Substitutions in a minibinder against a bacterial acetyltransferase

Target, a bacterial acetyltransferase: MNDSIAHEPRQLLILGARSFAREVADLVSDVPQLQLAGFVENTDRKLCSEMIDGLPVHWVDDISEMAATHWCVCAFGSTKRIAFIRQAEAMGFRFASVIHPTARISRRSIIGDGSIISSGVQIATNTRIGRHALINRGALIGHDIVTGECISVGPGANIGGACRIQSGCYIGMGAIVIERLSIGEGSVVAAGAVVHRDVPAHVLVAGVPAVALKHGVDGL

Starting binder: GDYFDKDEFVEKFTDVAYDFMSEHGLDIDKEELREDFQEILSDHDLDKEQAFYLLSQYVLYLLMEEDKEDLMEEFLKIAYKAFGS

Predicted starting complex, target first:
């Protein structure tokens, strides 16, 4: 028996219990394939003494038995969420993507597991979004883009076609990345920046046109 | 003429940014902050408005890195009052 259980919504735990986790919970309420079951906290046990929207907030050490029956998604805006993700993976959890129904994603594009694609996002043809990406509301993702894992793309950002966005990058709210550029691993594009040249790994860029402000950064 | 003294601007901006961040509990090394600001401005032909913008963006980045996004508006008000016109 039977893959008809696939008609039952997946039970979902949101990793995180802060303001962005509530935003993701709201997105999940519009996704009939998912049933929000609760939240998980790994840094402040005091948050586990309260409910969010009538749902429990679990301490991370208390959830291991749920790995067999529940899926996760990580709702930290920071690209540093990879640490919490790896903690849950080590416990045996699988990750579900949260794709809001108002997002328009080309049938020729692929979204990695554990990613959050918020309301109003558009993803053009032949694009590959890596695992655990966060693509926030209204972002415009061009054609033929390839991203690494754990990227964050802020609200309203516009990424031109044929870009390569390496793992752990943070693209700020309303930033513009011109087509055919590479953004190196762990780099940060400040809100509102216009990136017109390749960005090396681990660099913070800002401005119109964007210039380097700091080397040695690792996401945001 | 109206020439822009980067060293003087960096000194004053460092004082304002350090005082703000220190007041709000960020553990920032003032000399390291000064050196970062100097580096940001050293490779660019900038006017005062561009310098203000870029150094402000760096402070906003530092606030975000410390989970202090709620302080961004307050910092910008203080910085604009001190350096804007």

All structures and binding outcomes here are computed predictions, with no experimental measurement behind them.

(1) Y58R is predicted to reduce affinity relative to the starting binder, which serves as the reference until a variant improves on it. Y58, on binder helix 3, lies against target strand residues L204 and K214. With arginine, the complex cannot be modelled reliably. Losing the ring and placing a positive charge near target K214 may both contribute.

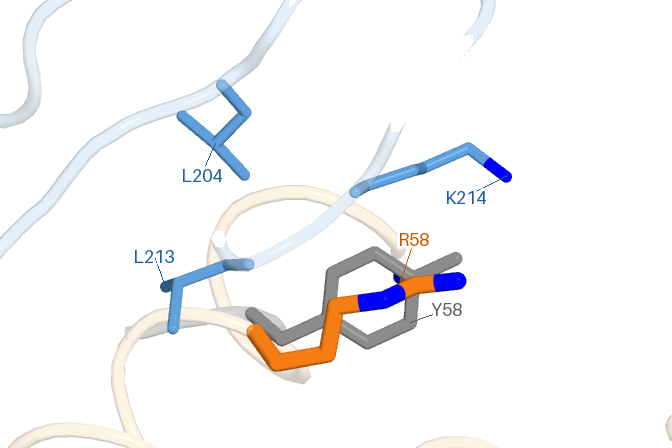
Y58R near target L204, L213 and K214, with the old side chain gray, the new one orange and target residues blue. Dashes in these pictures mark polar contacts in a single prediction; only those that persist from model to model count as bonds in the text.

(2) The H44V variant is scored as inconsequential for predicted binding. The histidine, in a binder loop, rests on target V211, whereas valine makes no persistent contact. This contact therefore appears dispensable, and the reference is unchanged.

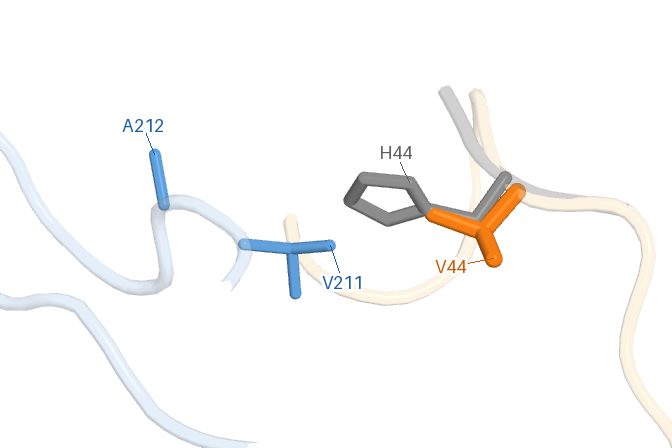
H44V beside target V211 and A212.

(3) According to the prediction, Y61H makes the binder worse at holding the target. Y61, on helix 3, covers target L204, V217 and L220, and the histidine variant has no dependable bound arrangement. A smaller, more polar ring is probably a poor match for these aliphatic side chains. Y61 is kept.

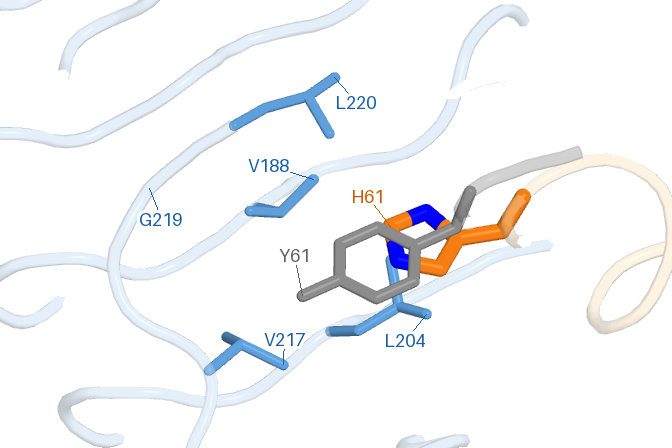
Y61H with target V188, L204, V217, G219 and L220.

(4) Carrying E65Q, the binder is expected to bind like the reference. The glutamate on helix 3 only grazes target L220, while the neutral glutamine settles against it. The closer contact brings no evident gain, and the substitution is not adopted.

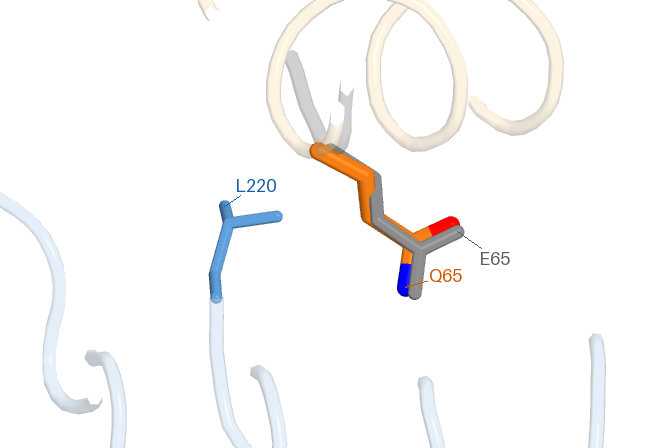
E65Q next to target L220.

(5) Introduced into the binder, L54F compromises the computed affinity. L54, on helix 3, fits against target strand residues A206, V211 and L213. Phenylalanine is also hydrophobic, but leaves the binder's placement uncertain, suggesting that its larger, rigid ring does not fit. Leucine stays.

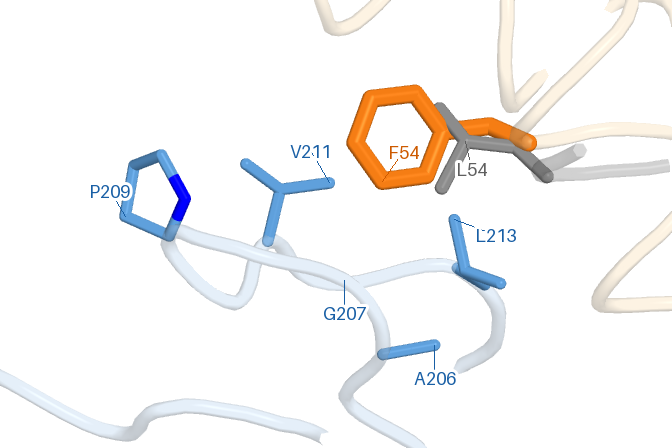
L54F among target A206, G207, P209, V211 and L213.

(6) For the D36N/Y53F/E65D variant, modelled binding deteriorates. In the reference, D36 on helix 2 forms a salt bridge with target K214, Y53 on helix 3 lies on target G207, and E65 brushes target L220. The variant yields no reliable complex and is discarded. Neutralizing D36 is a plausible cause, but its effect cannot be separated from the lost tyrosine hydroxyl or the shorter acid at position 65.

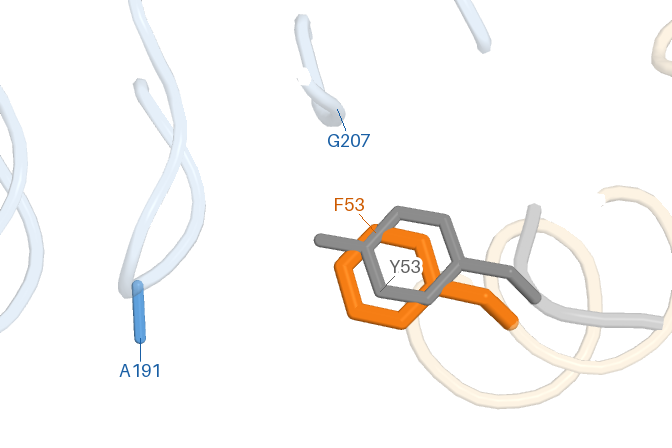
Y53F near target A191 and G207.

(7) Y53Q/L54V/Q57V is predicted to be an affinity-reducing change. The original helix 3 residues together cover target A206, G207, V211 and L213, and no convincing binding mode remains after their replacement. All three side chains shrink, and the two valines favor a helix less, so packing and helix stability may both suffer. None is retained.

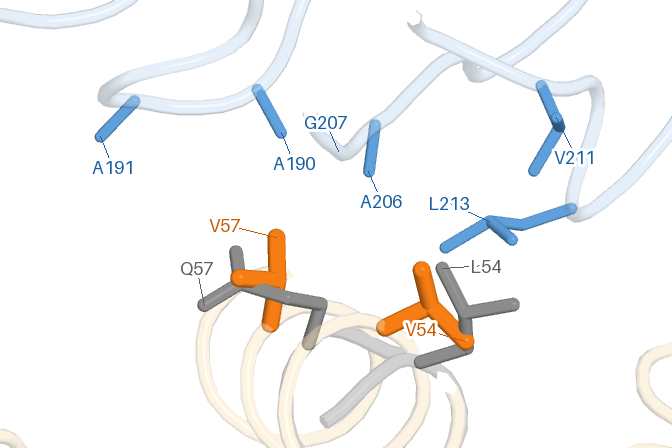
L54V and Q57V facing target A190, A191, A206, G207, V211 and L213.

(8) The computed verdict on V10A is strongly beneficial. Position 10, on helix 1, has no lasting target contact as either valine or alanine. Elsewhere, binder Y58 gains contact with target L213, and binder Y61 with target K214. The effect appears indirect: the smaller, helix-favoring alanine may let the binder's helices settle so that helix 3 meets the target better. This variant becomes the reference.

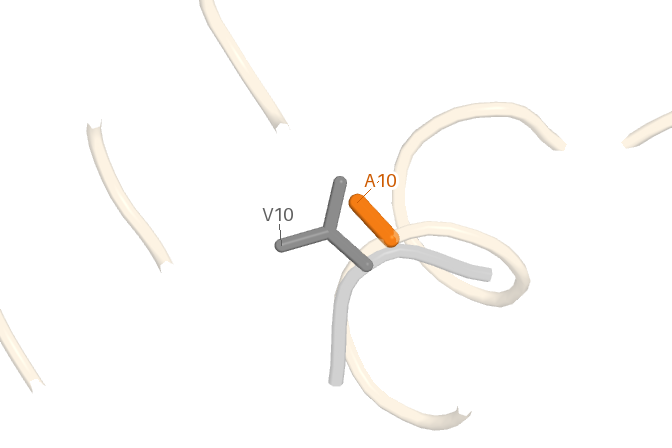
V10A, with no target residue close enough to be drawn.

(9) In the prediction, E39D/H44N/L62I makes the binder much better at holding the target. Position 39, on helix 2, has no regular target contact before or after. N44 rests on target V211 as histidine did, and I62, on helix 3, makes a marginal contact with target K214 that leucine lacked. These small differences do not explain so large a gain, and no single substitution can be credited. All three join V10A in the new reference.

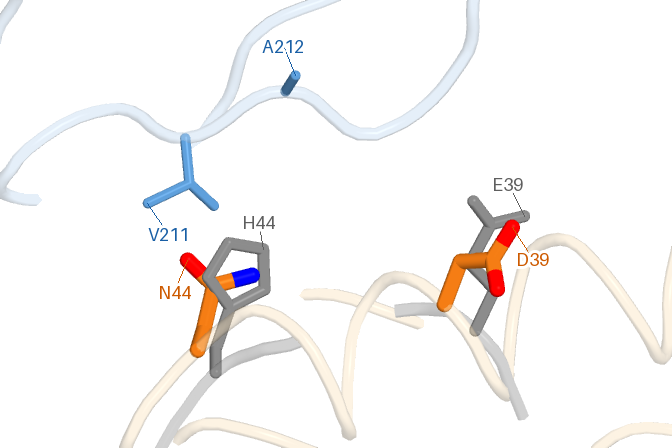
H44N and E39D, shown with target V211 and A212.

(10) With K12A/S22K/E65Q, the binder is expected to bind far worse than the reference. Positions 12 and 22, on helix 1, make no sustained target contact in either form. E65 grazes target K80 and L220, while Q65 lies against L220 alone. Binder Y61 loses target K214, although binder D36, Y58 and M64 pick up target K214, L204 and Y170, respectively. E65Q alone was neutral in the starting binder, which casts suspicion on the helix 1 changes, but the background now differs. The variant is rejected.

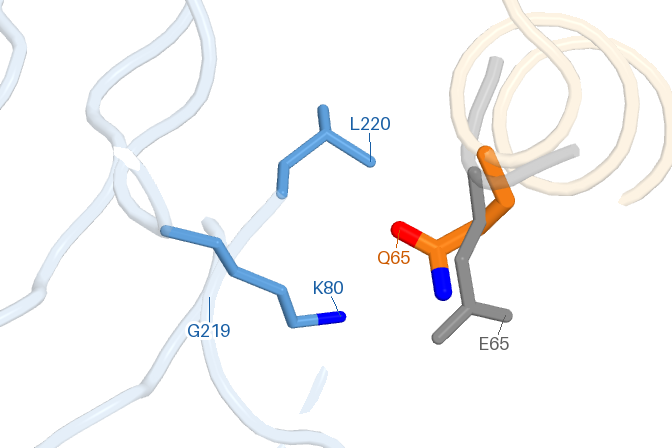
E65Q with target K80, G219 and L220.

(11) Y58F lowers the predicted affinity. Phenylalanine preserves the packing against target L213 and K214, but lacks the hydroxyl and loses tyrosine's hydrogen bond to K214. New contacts from binder D36, Y53 and M64 to target K214, G207 and Y170, respectively, do not compensate. Together with Y58R, this suggests that the site favors both a ring and a neutral hydrogen-bonding group. Y58 is kept.

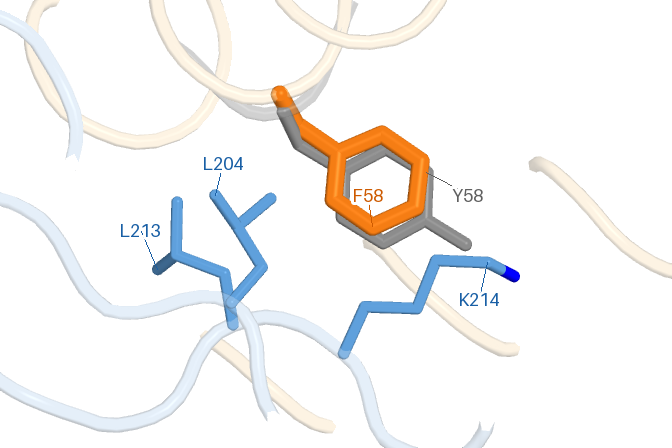
Y58F against target L204, L213 and K214.

(12) For the E31D variant, computed binding persists essentially unchanged. The substitution shortens a helix 2 side chain while keeping its charge, and neither residue engages the target consistently. The reference keeps E31.

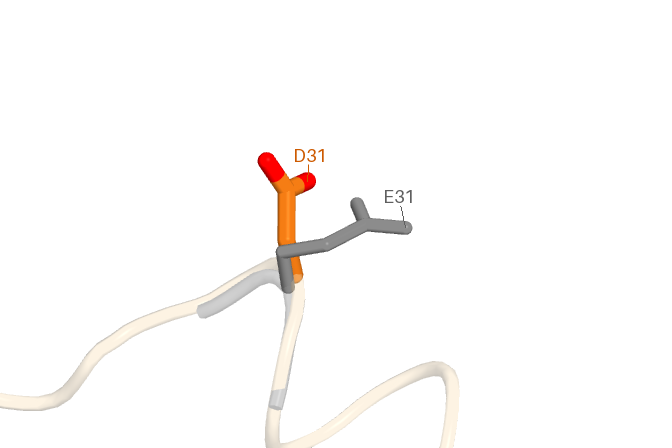
E31D, with no target residue within drawing range.

(13) I78L is an affinity-neutral change in the model. Neither side chain at this helix 4 position holds a contact with the target, and the binder seems to accommodate either hydrophobic isomer. It is not carried forward.

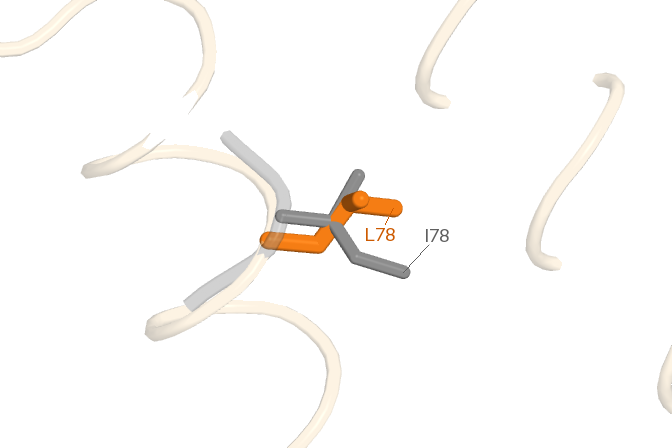
I78L, too far from the target for any of its residues to be drawn.

(14) The Q57E variant is scored as detrimental to predicted binding. Both side chains lie on target A206, and binder Y53 gains contact with target G207, so lost packing does not explain the result. A charged carboxylate probably pays more than a neutral amide for shedding water against this nonpolar surface. Q57 remains.

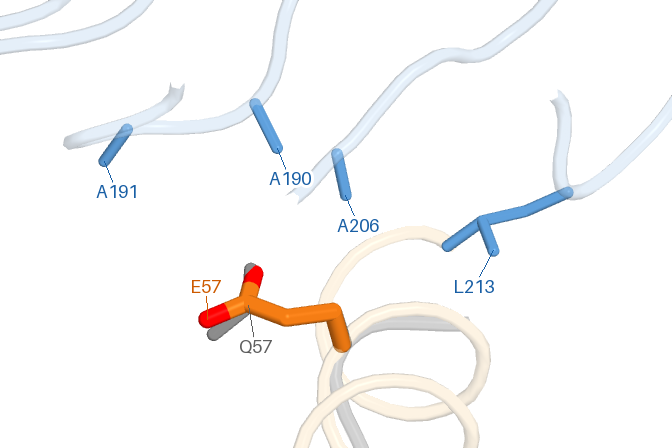
Q57E near target A190, A191, A206 and L213.

(15) According to the prediction, E32M/L54A/Y61F leaves the binder much worse at holding the target. Methionine removes the salt bridge between E32, on helix 2, and target K214. Where L54 covers target A206, V211 and L213, alanine only just reaches L213. F61 keeps the tyrosine's contacts with target V188, L204, K214, V217 and L220, and binder M64 gains target Y170. The losses at positions 32 and 54 are the likelier causes, although none of the three is tested alone. The reference stands.

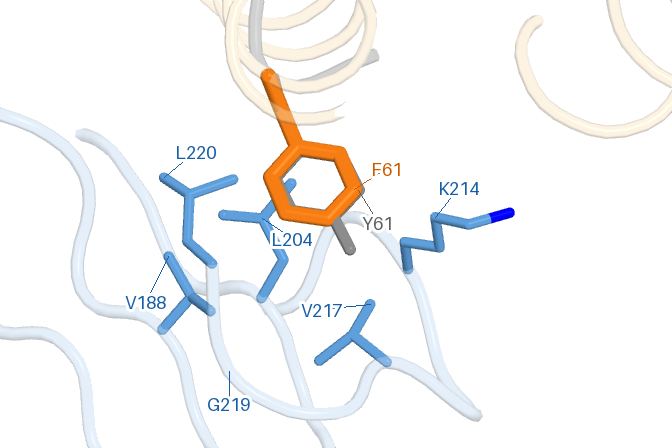
Y61F surrounded by target V188, L204, K214, V217, G219 and L220.

(16) Carrying M64E, the binder is modelled to bind worse than the reference. M64, on helix 3, rests on target L220. Glutamate keeps that contact and adds a hydrogen bond to target Y170, which may not repay the cost of placing a charge against leucine. Methionine is retained.

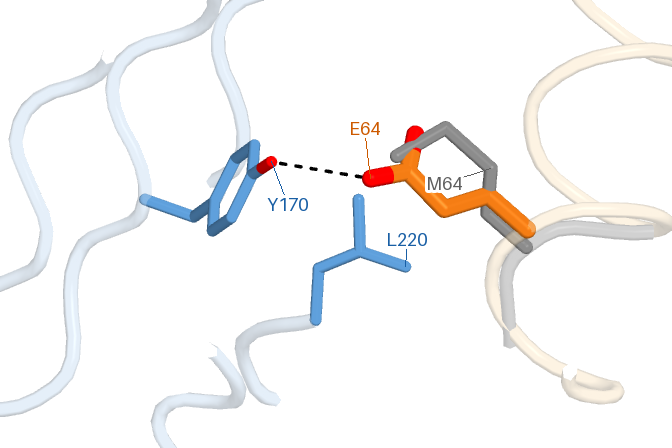
M64E beside target Y170 and L220.

(17) Introduced together, Q57V/Y58I/M64V severely compromise the predicted affinity. V57 keeps target A206 and adds L213, V64 still meets target L220, and binder Y61 gains a hydrogen bond to the backbone of target G219. I58, however, keeps only target L213, losing both the packing and the hydrogen bond with K214. That loss agrees with the other position 58 variants, but three β-branched residues may also destabilize helix 3. The variant is not adopted.

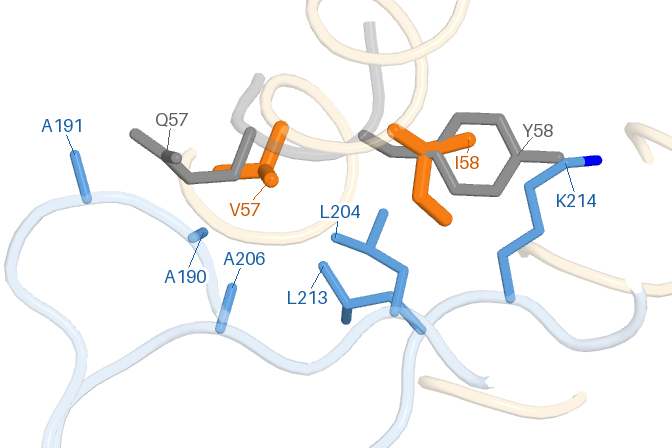
Q57V and Y58I with target A190, A191, L204, A206, L213 and K214.

The best design is variant 9, which carries V10A/E39D/H44N/L62I. Its interface is modelled with confidence, and it is predicted to bind far better than the starting binder.

Final binder: GDYFDKDEFAEKFTDVAYDFMSEHGLDIDKEELREDFQDILSDNDLDKEQAFYLLSQYVLYILMEEDKEDLMEEFLKIAYKAFGS

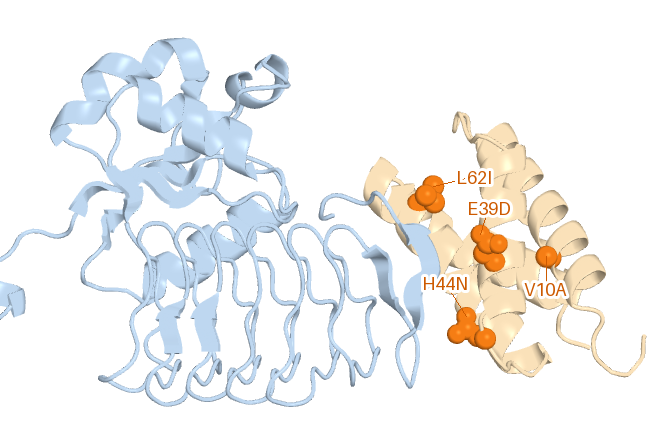
The final complex, with the target pale blue, the binder pale orange and side chains that differ from the start as orange spheres.

Against this target, the predictions favor a helix laid across the largely nonpolar surface formed by its strands and neighboring loops. Binder helix 3 carries most of that interface. Position 54 suits leucine against target A206, V211 and L213, and position 57 prefers neutral glutamine to glutamate over target A206. Position 58 favors tyrosine, which lies on target L213 and K214 and hydrogen-bonds to the latter. Position 61 favors a large aromatic ring spanning target V188, L204, K214, V217 and L220, and position 64 suits nonpolar methionine against target L220. From helix 2, I40 covers target L213 and E32 supplies an acidic partner for target K214. Binder position 44, by target V211, appears tolerant.

The predictions disfavor charges at binder positions 57, 58 and 64, histidine at 61, phenylalanine at 54 and removal of the Y58 hydroxyl. Variants that shrink L54 or neutralize the acid paired with target K214 also fare poorly, though only combinations were tested. Added contacts alone do not ensure better computed binding, and the large predicted gain from alanine at position 10 shows that residues outside the interface also deserve attention.